# Side-chain swaps in a nanobody against a WYL domain-containing protein

The target was a WYL domain-containing protein from Paenibacillaceae.

Target sequence: MNLSKWIGRDVELIYADADGRLTRRIVRLTRVDEAWAHGFDREKRLPRTFRLDGILAAHPAGVPGGRAQRRLG

Starting nanobody, numbered sequentially along the chain: QVQLQESGGGLVQAGGSLRLSCAASGYTVSTNHHGWYRQAPGKEREFVAAIFIDGSTEYADSVKGRFTISRDNAKNTVYLQMNSLKPEDTAVYYCAAFEPGDDDDTEYWGQGTQVTVSS

The two are predicted to dock like this:
Amino acid sequence: MNLSKWIGRDVELIYADADGRLTRRIVRLTRVDEAWAHGFDREKRLPRTFRLDGILAAHPAGVPGGRAQRRLG
Amino acid sequence: QVQLQESGGGLVQAGGSLRLSCAASGYTVSTNHHGWYRQAPGKEREFVAAIFIDGSTEYADSVKGRFTISRDNAKNTVYLQMNSLKPEDTAVYYCAAFEPGDDDDTEYWGQGTQVTVSS
């Protein structure tokens, strides 16, 4: 759980939604609590809140975070 | 039930000012994030401004320095102060509230208020 170091930055998240589907989001993080990450979804241009235990991968936007070894599906 | 009611729209000359109000009922404005969005005929709805629960703000580049989002918790109302209006600001303006959730933040939208800026 290292998201706090990226508060104020655009972060690419791999997130498991309520249906178990994996999605990729680019979010400017504004706050990280013990259970939640809050931010501004850059693509949707909306505030959004994410469960920390639903965040499967995170890295600063523009950095390939495991892209070379896997496919999302 | 959560409801948002916009007011304050109208016809204004270029260079003029308007203040939009978004009266909220069914929740306390300090518990949600809020935004203003606008849609001109034949165009997609676009982001204008947001205010987060912690009071921080975000603005579209096209309005930065001219528009200010704010809230008044005692009146349970969110505002958009629009200064130096241009004809390209003409649109229906929508107030939105975002109740934090699990990536399915509940969205509430007002019905919109027309802003028309004449040259």

Every structure and outcome below reflects a computed view of the interface, not a laboratory measurement.

## Trial 1: Glu58 to Ile, Asp102 to Glu, Asp105 to Phe

According to the model, these three swaps likely diminished binding, so the starting design remained the current lead. Binder Glu58 in CDR2 had formed salt bridges with target Arg28 and Arg42. In CDR3, Asp102 had paired with target Arg51, and Asp105 had hydrogen-bonded to target Thr49. The variant could not be placed reliably, leaving lost charge pairing as only a possible cause.

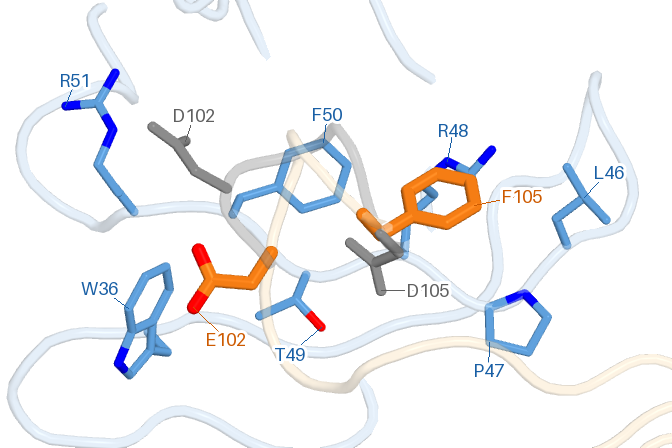
Asp102 to Glu and Asp105 to Phe overlaid on the earlier pose, with old side chains gray, new ones orange and target residues, including Thr49 and Arg51, blue. Only one of the repeated predictions is pictured each time, with dashes for its possible hydrogen bonds; only those that persist from model to model count as bonds in the text.

## Trial 2: Asp103 to Gln, Asp105 to Pro, Glu107 to Gln

Put simply, these CDR3 swaps were predicted to make the binder stick far more tightly. Gln103 traded a salt bridge with target Arg25 for hydrogen bonds to Arg25 and Thr23, kept its backbone pairing with Thr49, and added a backbone bond to Arg48. Binder position 105 gave up its bonds to target Thr49 and rested against Leu46, while position 107 lost its salt bridge to target Arg48.

The longer reach of Gln103 may have helped, although no swap was tested alone. All three were carried forward.

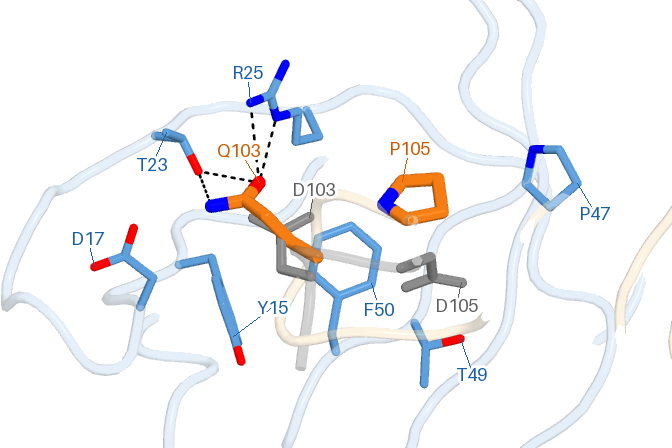
Asp103 to Gln and Asp105 to Pro, with target Tyr15, Thr23, Arg25 and Thr49.

## Trial 3: Asp102 to His, Gln107 to Leu

The binder with these swaps fell far short of the current lead in the prediction. Binder Gln107 had only grazed target Leu46, whereas Asp102 had bonded to target Tyr15, Arg51 and the Ala18 backbone. Losing that carboxylate seemed the likelier cause, but no dependable pose emerged.

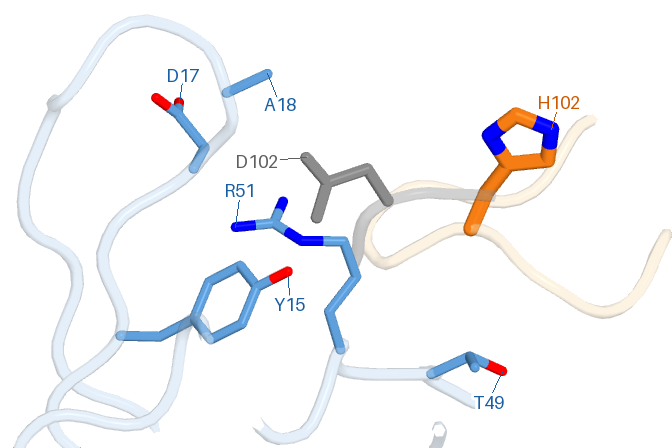
Asp102 to His, with target Tyr15, Ala18 and Arg51.

## Trial 4: Ala50 to Glu, Asp54 to Thr, Ser56 to Asn

When these CDR2 swaps were introduced, the computed verdict was severe impairment. Binder Asp54 had formed a salt bridge with target Arg31, while the small Ala50 and Ser56 had brushed target Phe40 and Thr30, respectively. Crowding or the missing charge pair could have been responsible, though the variant's placement was uncertain.

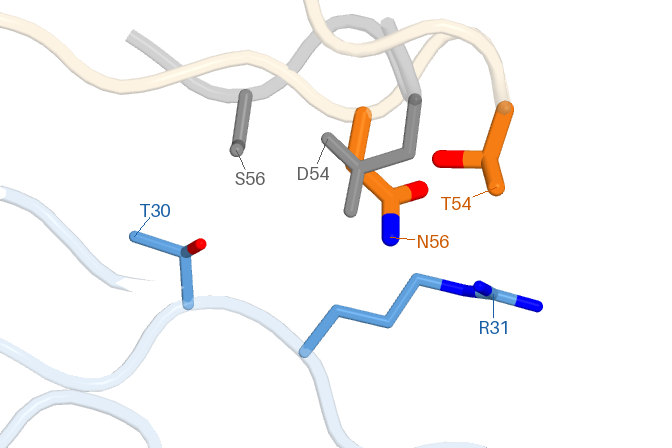
Asp54 to Thr and Ser56 to Asn, with target Thr30 and Arg31.

## Trial 5: Phe52 to Tyr, Glu58 to Asp, Asp102 to Ser

In the model, this combination seemed to hurt binding greatly. It added a hydroxyl where binder Phe52 had lain against target Phe40 and Pro47, shortened the acid reaching target Arg28 and Arg42, and removed the one facing Arg51. Without a trustworthy pose, these remained competing explanations.

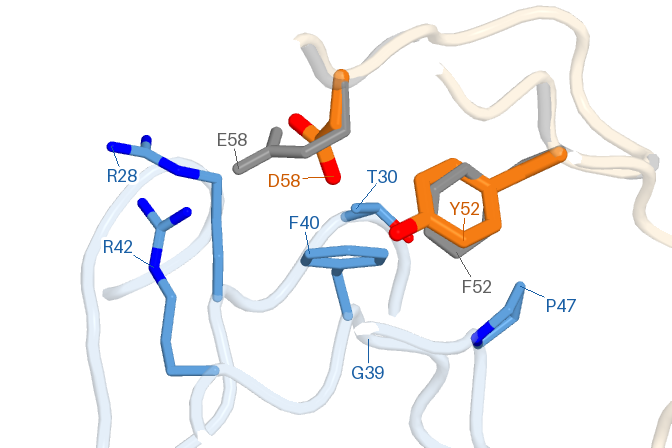
Phe52 to Tyr and Glu58 to Asp overlaid on the earlier pose, with target Arg28, Phe40, Arg42 and Pro47.

## Trial 6: Asp54 to Lys, Glu58 to Asp

This variant was expected to bind far less tightly than the current lead. Binder Lys54 put a positive charge beside target Arg31, where there had been a salt bridge. Binder Asp58, one methylene shorter than glutamate, lost the bridges to target Arg28 and Arg42. Either change could have been costly, and the second suggested that a matching charge also needs enough reach.

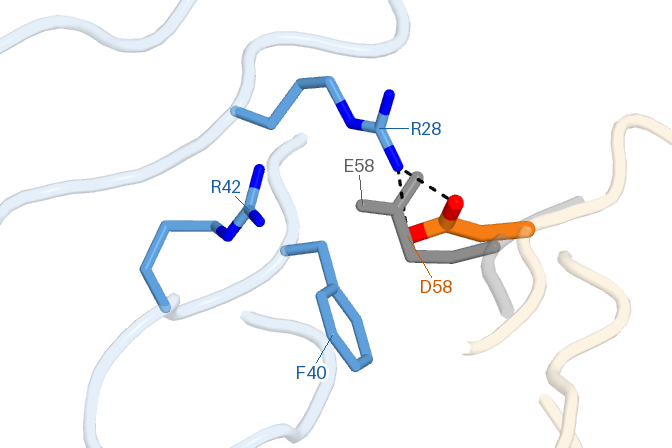
Glu58 to Asp, with target Arg28, Phe40 and Arg42.

## Trial 7: Phe52 to Met

By the model's account, Phe52 to Met likely enhanced binding. This CDR2 side chain kept its contacts with target Phe40 and Pro47 but released Thr30 and Gly39. Nearby, binder Ala50 settled against target Phe40, and binder Glu58 against target Arg28. Replacing a rigid ring with a flexible hydrophobic chain perhaps let the loop sit closer. Met52 entered the current lead.

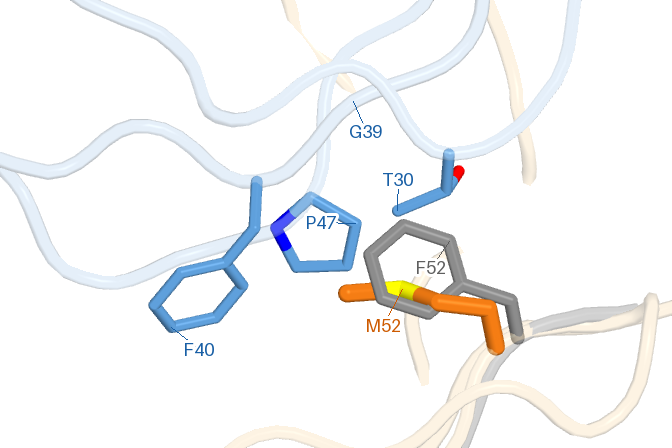
Phe52 to Met, with target Thr30, Gly39, Phe40 and Pro47.

## Trial 8: Gln103 to Tyr

In short, Gln103 to Tyr made the modelled binder stick less tightly. The ring added packing against target Arg25 and Arg48, but the hydrogen bond to Thr23 disappeared, as did the one from the backbone of binder Gly101 to target Thr49. Extra packing apparently did not repay those polar losses.

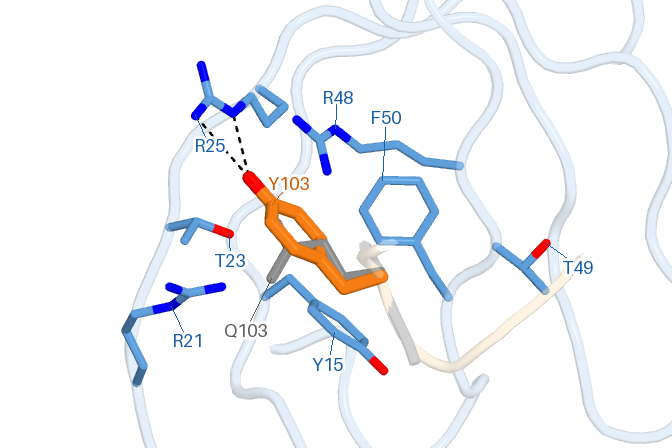
Gln103 to Tyr, with target Tyr15, Thr23, Arg25 and Arg48.

## Trial 9: Asp54 to Ser, Gln103 to Tyr

The binder with both swaps was predicted to underperform the current lead. Tyr103 again lacked the bond to target Thr23, and binder Gly101 again let go of target Thr49. Binder position 54 made only marginal contact before and after, so the tyrosine probably accounted for much of the decline.

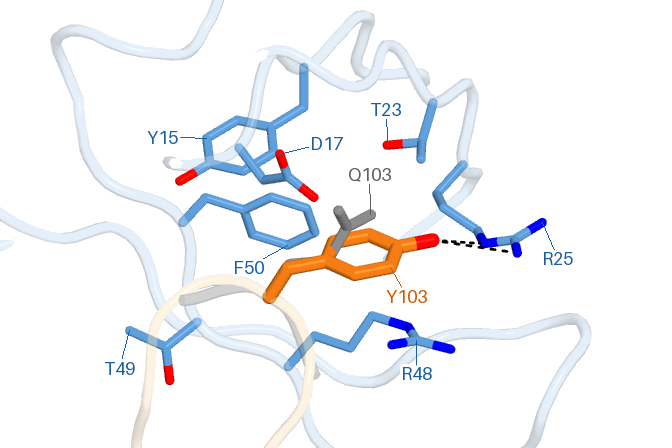
Gln103 to Tyr, with target Asp17, Thr23, Arg25 and Thr49.

## Trial 10: Met52 to Asn, Ser56 to Thr, Phe98 to Trp

With these swaps in place, the predicted verdict was a large impairment. Binder Thr56 gained a hydrogen bond to target Thr30, and Trp98 in CDR3 gained one to the backbone of target Pro47. However, the polar Asn52 lost contact with target Phe40, and binder Gln103 lost its packing against target Tyr15 and Phe50 and its backbone pairing with Thr49. The new bonds seemed worth less than the contacts surrendered.

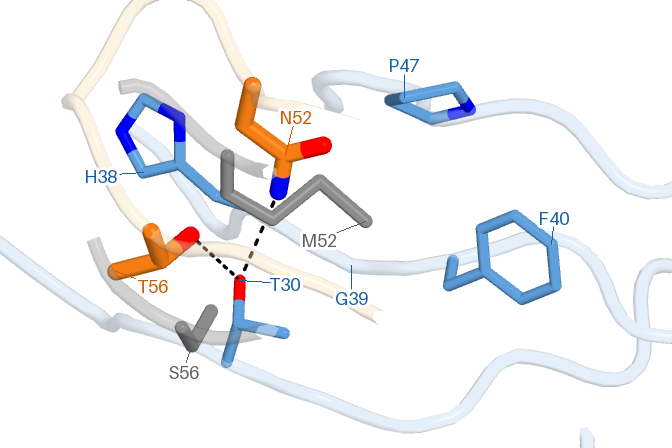
Met52 to Asn and Ser56 to Thr, with target Thr30, Phe40 and Pro47.

## Trial 11: Glu58 to Trp

The Glu58 to Trp variant was expected to bind much less tightly than the current lead. Tryptophan lay against target Arg28 and Thr30 but gave up Phe40 and the salt bridges to Arg28 and Arg42. This single swap was the clearest sign that the arginine pair favored an acid over bulk.

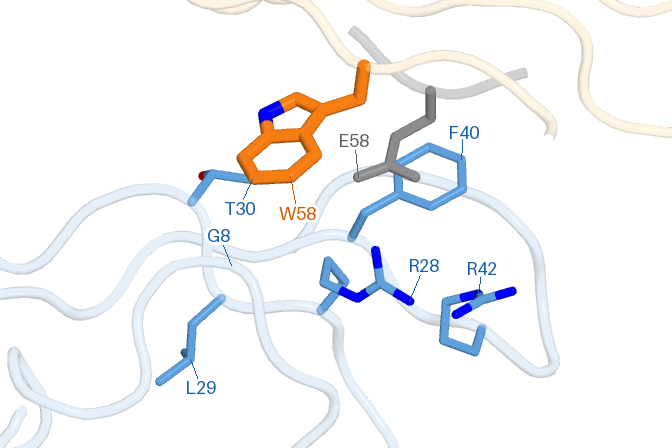
Glu58 to Trp, with target Arg28, Thr30, Phe40 and Arg42.

## Trial 12: Pro105 to Trp

Pro105 to Trp was likewise computed to bind far more weakly than the current lead. Proline had rested on target Leu46, whereas tryptophan found no stable partner, and binder Gly101 lost its bond to target Thr49. Because proline restricts the backbone, it may also have held CDR3 in a useful shape.

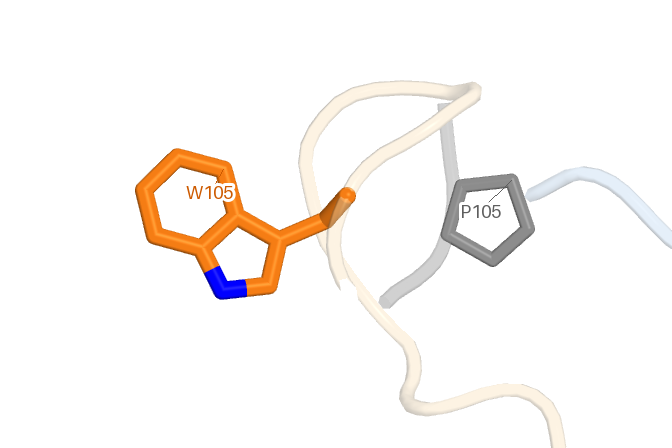
Pro105 to Trp, with the old binder overlaid on the new pose and no target residue near enough to draw.

## Trial 13: Pro100 to Gly, Asp102 to Asn

Judging from the model, these CDR3 swaps likely diminished binding greatly. Although similar in shape to aspartate, the neutral Asn102 kept none of the bonds to target Tyr15, Ala18 and Arg51. Binder position 100 only skimmed target Thr49 either way, but glycine could also have loosened the loop.

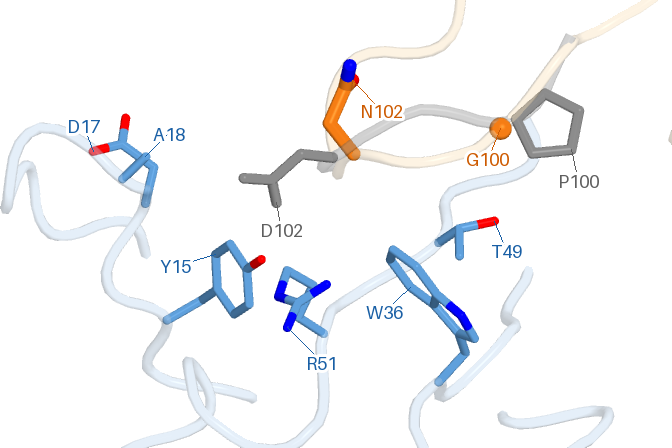
Asp102 to Asn and Pro100 to Gly, with target Tyr15, Ala18, Thr49 and Arg51.

## Trial 14: Asn32 to Tyr, Asp54 to Ser, Gln103 to Tyr

Put simply, this trio was predicted to make the binder stick far less tightly. Binder Ser54 met target Thr30, but Tyr103 again missed target Thr23, and binder Asp102 lost its hold on target Tyr15 and Ala18. Position 32 in CDR1, the only difference from trial 9, made no lasting contact before or after, so any effect was presumably indirect.

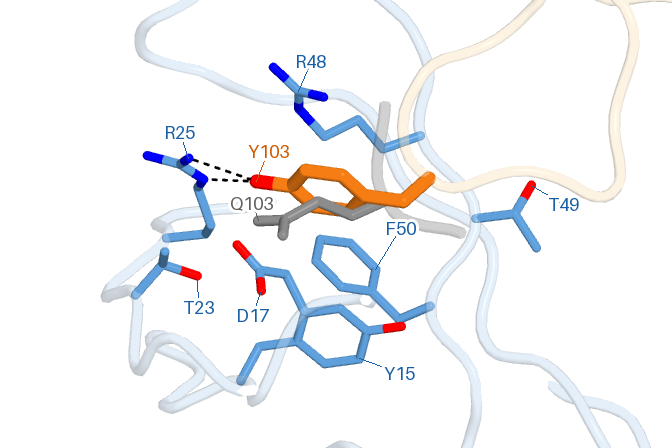
Gln103 to Tyr, with target Tyr15, Arg25, Arg48 and Phe50.

## Trial 15: His33 to Phe, Met52 to Leu

The binder with these swaps was predicted to outbind the current lead. In CDR1, His33 had touched only target Pro47, while Phe33 also covered target His38 and Thr49. Binder Leu52 kept target Pro47 and exchanged Phe40 for Thr30 and Gly39, and binder Asp54 and Ser56 also engaged target Thr30. The hydrophobic pair appeared to fit this patch better, and both were carried forward.

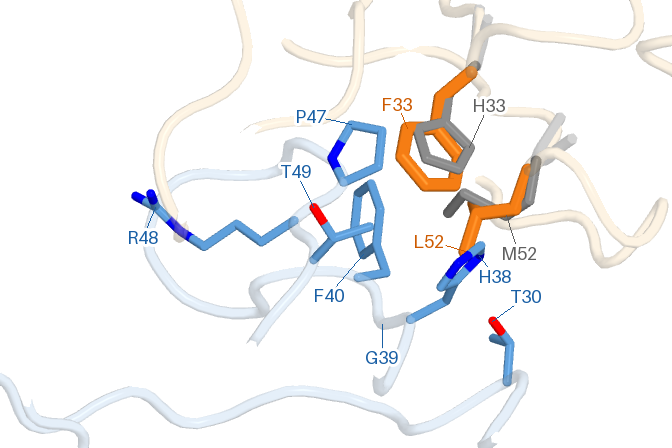
Met52 to Leu and His33 to Phe, with target Thr30, His38, Pro47 and Thr49.

## Trial 16: Ser56 to Ala, Pro100 to Leu, Gln103 to Lys

Once these swaps were made, the modelled verdict was severe impairment. Binder Lys103 found a salt bridge with target Asp19 but abandoned glutamine's entire network, perhaps repelled by target Arg25. Binder Ala56 lost contact with target Thr30. The packing that binder Leu100 added against target Pro47 and Thr49 apparently could not compensate.

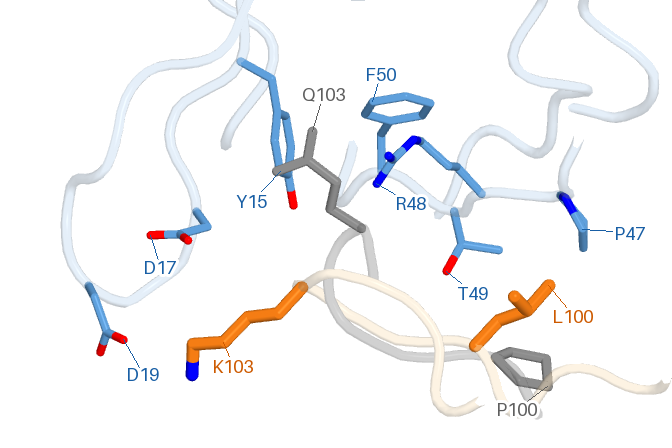
Gln103 to Lys and Pro100 to Leu, with target Asp17, Asp19, Pro47 and Thr49.

## Trial 17: Asp54 to Phe

Asp54 to Phe seemed to hurt predicted binding. The ring still leaned on target Arg31 but could not supply aspartate's hydrogen bond to Thr30. Binder Phe33 and Leu52 also lost target His38 and Gly39, respectively, suggesting that the bulk disturbed neighboring packing.

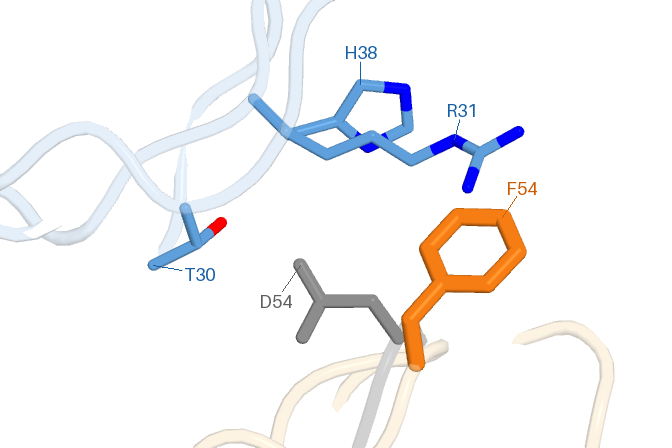
Asp54 to Phe, with target Thr30, Arg31 and His38.

## Trial 18: Phe33 to Gln

The Phe33 to Gln variant was expected to bind less tightly than the current lead. Like the original histidine, glutamine packed against target Pro47 alone, leaving His38 and Thr49. This isolated swap supported a contribution from the nonpolar ring itself.

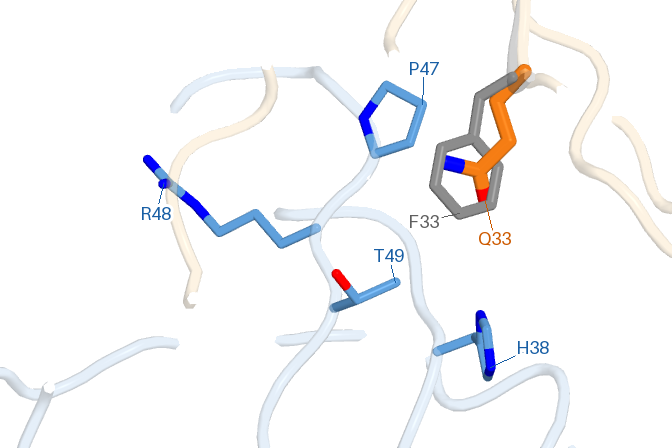
Phe33 to Gln, with target His38, Pro47 and Thr49.

## Trial 19: Asp102 to Phe, Gln103 to Tyr

From what the model showed, these swaps likely diminished binding sharply. Binder Phe102 forfeited the bonds to target Tyr15, Ala18 and Arg51 and merely brushed Thr49. Binder Tyr103 once more lacked the bond to target Thr23. Both losses plausibly contributed.

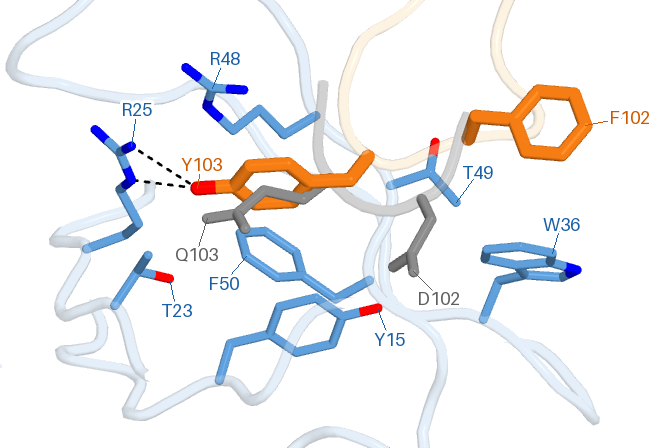
Gln103 to Tyr and Asp102 to Phe, with target Tyr15, Thr23, Arg25 and Arg51.

## What the target wants from a binder

The best design came from trial 15 and carried Phe33, Leu52, Gln103, Pro105 and Gln107. Its interface was modelled with confidence, and its predicted binding was far better than that of the starting nanobody.

Final sequence: QVQLQESGGGLVQAGGSLRLSCAASGYTVSTNFHGWYRQAPGKEREFVAAILIDGSTEYADSVKGRFTISRDNAKNTVYLQMNSLKPEDTAVYYCAAFEPGDQDPTQYWGQGTQVTVSS

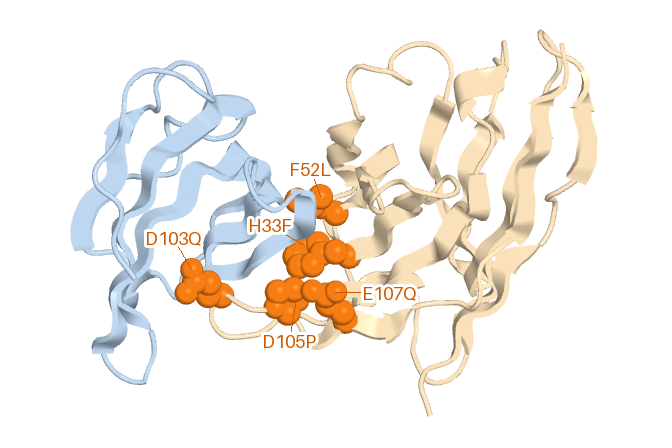
The final complex, with the target pale blue, the binder pale orange and side chains that differ from the start as orange spheres.

The predictions favored hydrophobic cover for target Phe40, Leu46 and Pro47, supplied by binder Phe33, Leu52, Phe98, Pro105 and framework Phe47. Around this patch, they favored acids matched to target arginines: binder Glu58 for Arg28 and Arg42, and binder Asp102 for Arg51. Binder Gln103 offered neutral hydrogen bonding to target Thr23 and Arg25 along with backbone pairing to Thr49, and binder Asp54 bonded to target Thr30.

The predictions disfavored variants that removed or resized the acids at binder positions 58 and 102, placed polar side chains at 33 or 52, or put lysine at 54 or 103, although several of these swaps were seen only in combination. The aromatic rings tried at 54, 58, 103 and 105 each lowered predicted binding on their own, even when they added packing.